# A helical minibinder against 7,8-dihydroneopterin aldolase

The site on bacterial 7,8-dihydroneopterin aldolase posed a problem of mixed chemistry. Aromatic and aliphatic side chains lay among charges and exposed backbone, so a binder had to cover nonpolar surface without leaving buried polar groups unpaired. All structures and binding effects described here were predicted by computation, and none was measured experimentally.

Target sequence: MKIRLNEMVFYGFHGVNAEERSLGQRFIVSAVLHTNPTIDKTIRRLEDTIDYTKVYAEIKEIMESRQFYLLEDCANTIADKLLADFPLLEKLTICIQKPSVPIPGSLKSVEVILSRTRNNQEDNLSQ

Starting 70-residue binder: MSEEERRLEAEIDALLRIQEALYDAYYSLKKKGGSEEDLERIKEALKAVFKAESRLYERLFRARAERERQ

Each design applied several swaps to the reference, the best binder up to that point. Swaps always denote binder residues.

## Helix 2 across the target's strands

The first design combined E20A+Y57L+E58Q+R69H. E20 had grazed target P102, Y57 had covered target V9 and Y11, and E58 and R69 had formed salt bridges with target K60 and D51. The predicted loss was large, and no reliable binding mode emerged. Removing both charge pairings along with an aromatic ring probably cost too much.

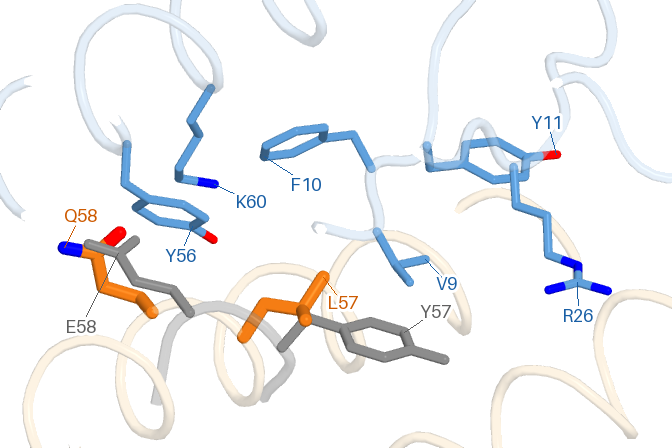
Y57L and E58Q near target V9, Y11, Y56 and K60, with old side chains gray, new ones orange and target residues blue. Here and below, any dashes link polar atoms that lie close in one sampled model; some don't hold up in repeat predictions, and the text doesn't count them.

K43I+F50Y+Y57N+F61W altered helix 2, where K43 had met target S22 and L23, F50 target Y11 and G24, and Y57 target V9 and Y11. F61 had sat among target M8, Y52, T53 and Y56. A predicted gain made this the reference.

Y50 extended to target F13 and hydrogen-bonded to the backbone of L23 and G24, while W61 reached target L5 and bonded to the N6 backbone. N57 bonded to target Y11, and I43 lay against target S22 and L23. The new rings plausibly helped by adding polar anchors to their packing, although no swap was tested alone.

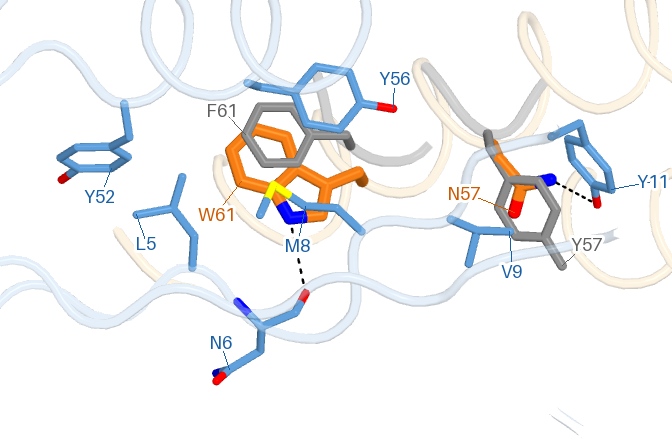
F61W and Y57N beside target L5, N6, M8, V9, Y11, Y52 and Y56.

## The surface around target L23

In Y27G+K30L+K47M+Y50M, the outgoing Y27 had touched target E19, L23, I103 and P104, and K30 had paired with target E19. K47 had rested on target F13, and Y50 had bonded to the nearby backbone. A large predicted loss followed. G27 and L30 made no lasting contact, and M50 kept some packing without the hydrogen bonds, suggesting that the tyrosines had supplied both surface and orientation.

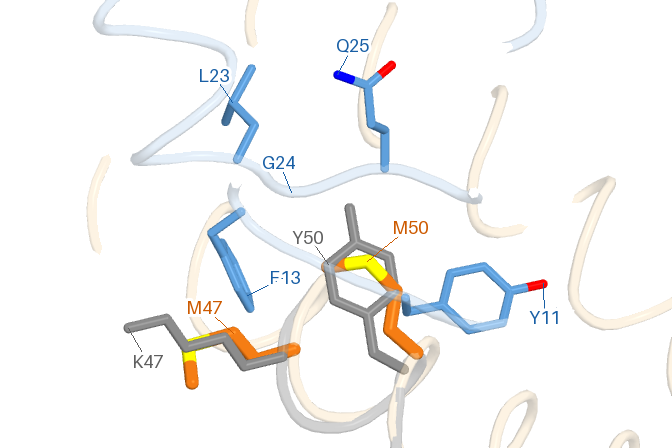
Y50M and K47M near target Y11, F13, L23 and G24.

Y27V+K30T+Y50T+N57V replaced the same partners of target E19 and the L23–G24 backbone, along with the asparagine bonded to target Y11. This too gave a large predicted loss, with no dependable placement of the binder. Short, beta-branched side chains probably reached too little surface and suited the helices poorly.

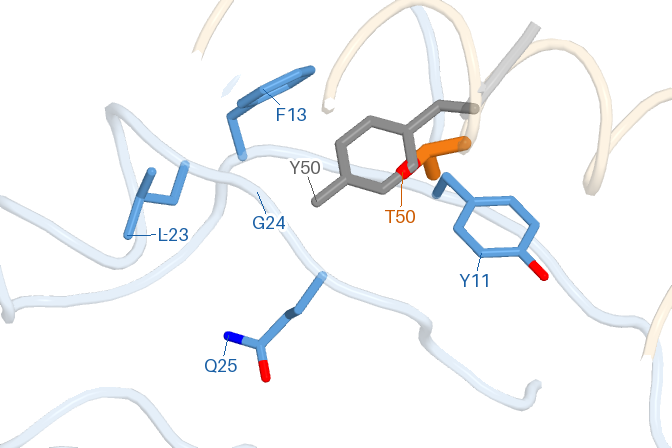
Y50T, laid onto the reference's pose, beside target Y11, F13, L23 and G24.

Y26W+R62F changed a tyrosine lying on target L23 and an arginine that only brushed target T53. The pair brought a predicted gain and was carried forward. W26 spanned target E19 and L23, and F62 settled against target Y52, T53 and Y56. Broader aromatic packing apparently outweighed the disappearance of binder K30's salt bridge.

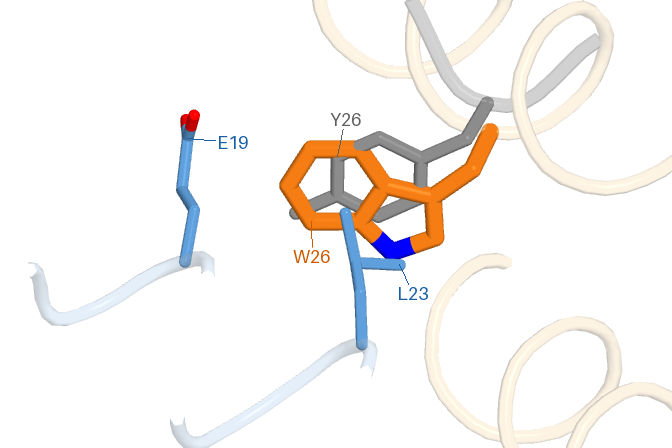
Y26W against target E19 and L23.

## Target Y11 and the helix bearing Y56 and K60

Before K47F+E53S+N57R+E58P, K47 had touched target F13, E53 target Y11, N57 target V9 and Y11, and E58 target Y56 and K60. The design suffered a large predicted loss. F47 and R57 retained packing, but S53 disengaged, the salt bridge vanished, and distant binder Y27 shed contacts. Proline may also have distorted helix 2.

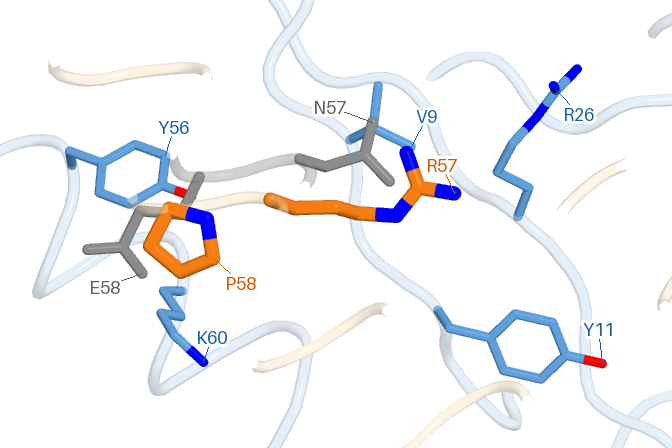
N57R and E58P near target V9, Y11, Y56 and K60.

E20A+Y23L+W61N+F62L replaced a glutamate skimming target P102, a tyrosine bonded to the target G24 backbone, and both rings facing target Y52 and Y56. The result was a large predicted loss. Binder L23 packed without that bond, N61 kept only target M8 and Y56, and L62 only Y56. The smaller side chains likely left this patch underfilled.

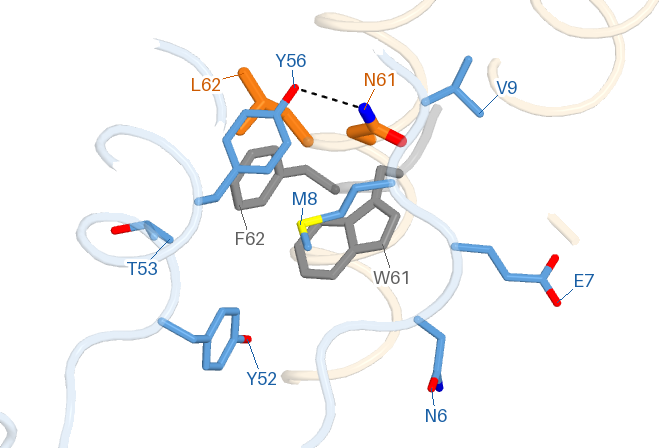
W61N and F62L beside target N6, M8, Y52, T53 and Y56.

In E20R+L46F+E53A+S54V, E20 and L46 had scarcely reached target P102 and L23, E53 had leaned on target Y11, and S54 had hydrogen-bonded to target K60 and E64. The predicted loss was large, even though R20, F46 and V54 all found packing. Valine could not replace serine's hydrogen bonds, and binder Y23, Y27 and A53 lost contacts, so the added bulk may have shifted the fit.

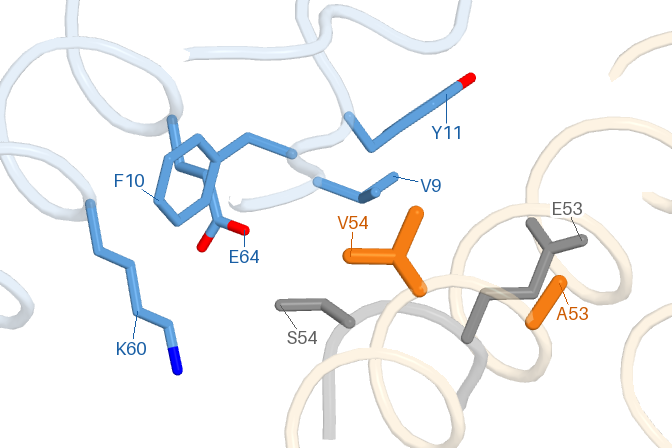
S54V and E53A near target V9, F10, Y11, K60 and E64.

Q19M+E20V+I43L+R69E involved mostly marginal positions: Q19, E20 and R69 had grazed target Y11, P102 and Y52, respectively, while I43 had rested on target S22. It produced a predicted loss. L43 moved to target L23 and E69 bonded to target Y52, but binder Y50 lost its hold on target G24, which may have outweighed those additions.

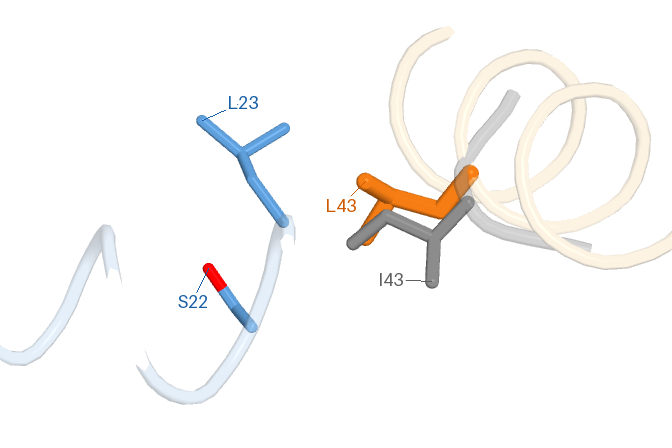
I43L beside target S22 and L23.

K47M+N57S+E58I+A65S exchanged residues that had engaged target F13, V9, Y11, Y56 and K60, plus an alanine just reaching target Y52. The predicted loss was large and the binding mode uncertain. Removing the charge opposite target K60 was one possible cause.

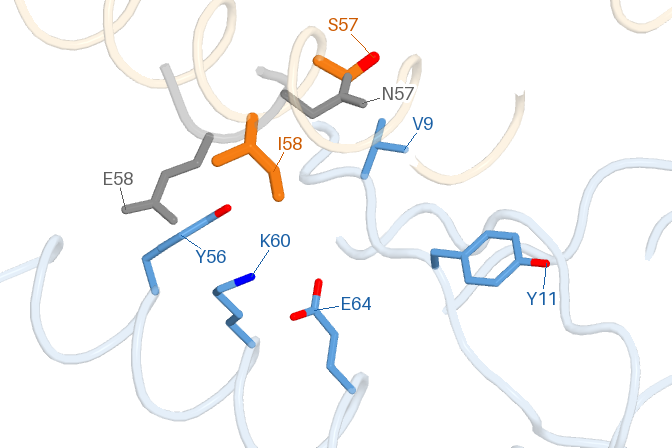
E58I and N57S near target V9, Y11, Y56 and K60.

Y50N+W61T replaced the rings bonded to the target backbone at L23, G24 and N6. These swaps sufficed for a large predicted loss. N50 contacted only target Y11, and T61 only target Y56. N50 did form a hydrogen bond, suggesting that polarity without a ring's reach and surface was insufficient.

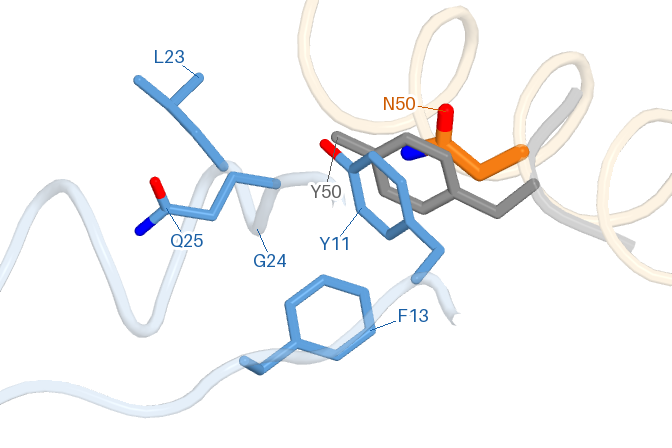
Y50N beside target Y11, F13, L23 and G24.

E53R+S54L+W61F+F62Y changed the glutamate on target Y11, the serine bonded to target K60 and E64, and the rings against target Y52 and Y56. Another large predicted loss resulted, without a trustworthy pose. Keeping aromatic rings was not enough, perhaps because the serine hydroxyl and indole NH were gone.

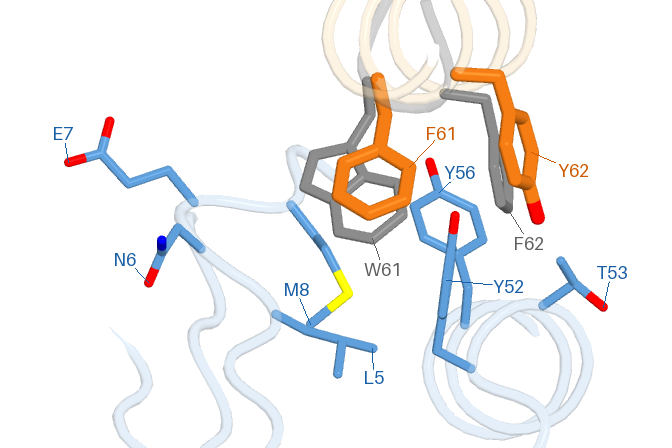
W61F and F62Y, laid onto the reference's pose, near target N6, M8, Y52 and Y56.

## Both helices around target G24 and Y11

In L16Y+E20A+Y23K+E53L, L16 had brushed target Y11 and R26, E20 had skimmed target P102, Y23 had bonded to the target G24 backbone, and E53 had lain on target Y11. The design earned a predicted gain and became the reference. Y16 packed against target R26, K23 preserved the backbone bond, L53 stayed on target Y11, and A20 had no stable partner. A ring beside arginine and a leucine against tyrosine were plausible benefits, though their contributions could not be separated.

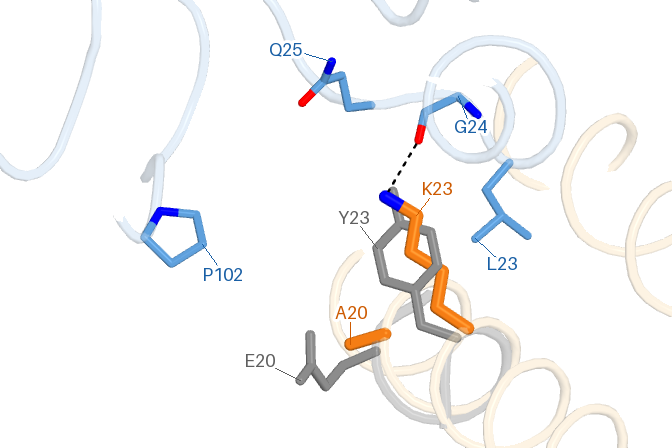
Y23K and E20A near target L23, G24, Q25 and P102.

L46F+L53I+E58N+R69K altered the leucines on target L23 and Y11, the glutamate paired with target K60, and an arginine at the fringe of target Y52. It incurred a large predicted loss and could not be placed reliably. The missing negative charge or the reshaped nonpolar side chains might have been responsible.

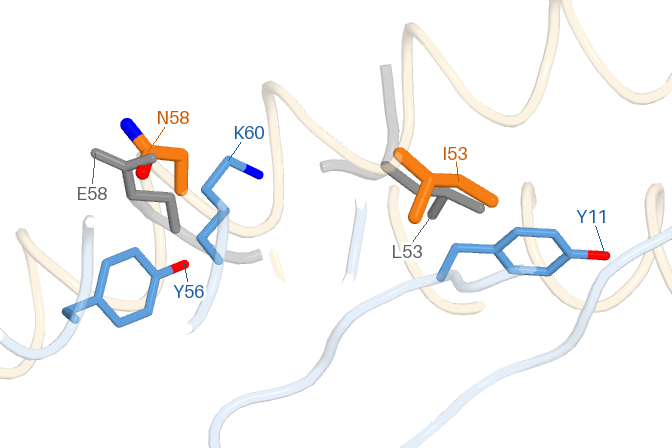
E58N and L53I beside target Y11, Y56 and K60.

K23Y+I43K+S54V+N57Y restored starting residues at positions touching target G24, S22 and V9, and replaced the serine bonded to target K60 and E64. The outcome was a large predicted loss. The restored residues all contacted the target, but V54 merely rested on target Y11, making serine's missing bonds a likely contributor.

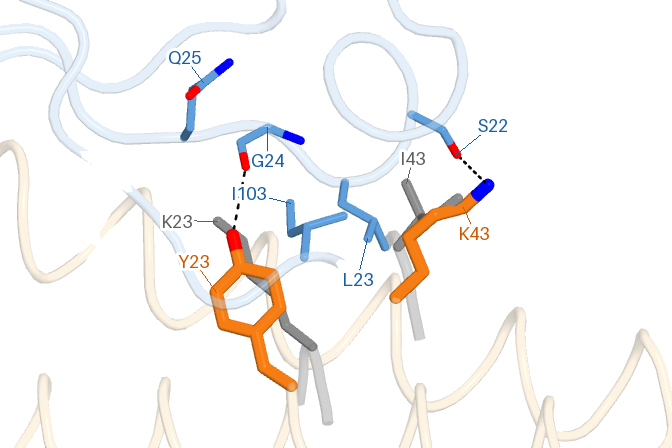
K23Y and I43K near target S22, L23, G24 and I103.

Before Y16M+Q19E+W26Y+N57H, Y16 had met target R26, Q19 had grazed target Y11, W26 had covered target E19 and L23, and N57 had touched target V9. Predicted binding was essentially unchanged, and the reference stayed. M16 kept target R26, and H57 added target Y11. Y26 gave up target E19 while binder K30 regained it, so the changes may have offset one another.

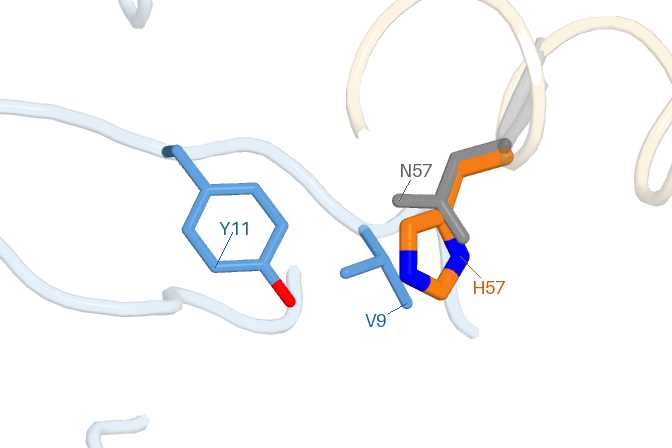
N57H beside target V9 and Y11.

## The interface as a whole

The best design carried K43I+F50Y+Y57N+F61W, Y26W+R62F and L16Y+E20A+Y23K+E53L. It showed a large predicted gain over the start and a confidently modelled interface.

Final sequence: MSEEERRLEAEIDALYRIQAALKDAWYSLKKKGGSEEDLERIIEALKAVYKALSRLNERLWFARAERERQ

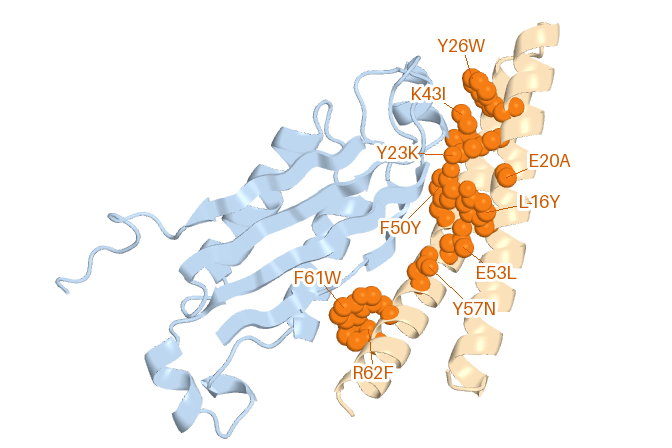
The final complex, with the target pale blue, the binder pale orange and side chains differing from the start as orange spheres.

The predictions favored aromatic anchors that also bonded to backbone: binder Y50 beside target Y11, F13 and G24, and W61 among target L5, N6, M8, Y52 and Y56. Binder F62 extended the latter patch, while W26 and Y27 covered target E19 and L23. Position 23 could bond to target G24 as lysine or tyrosine, and positions 16 and 57 tolerated some variety.

Opposite target K60 and E64, the preferred chemistry was polar, with a small hydroxyl at binder position 54 and a carboxylate at 58. Every design that replaced either showed a large predicted loss, though always alongside other swaps. The predictions argued against removing these partners, shrinking the anchoring rings, or placing proline within helix 2.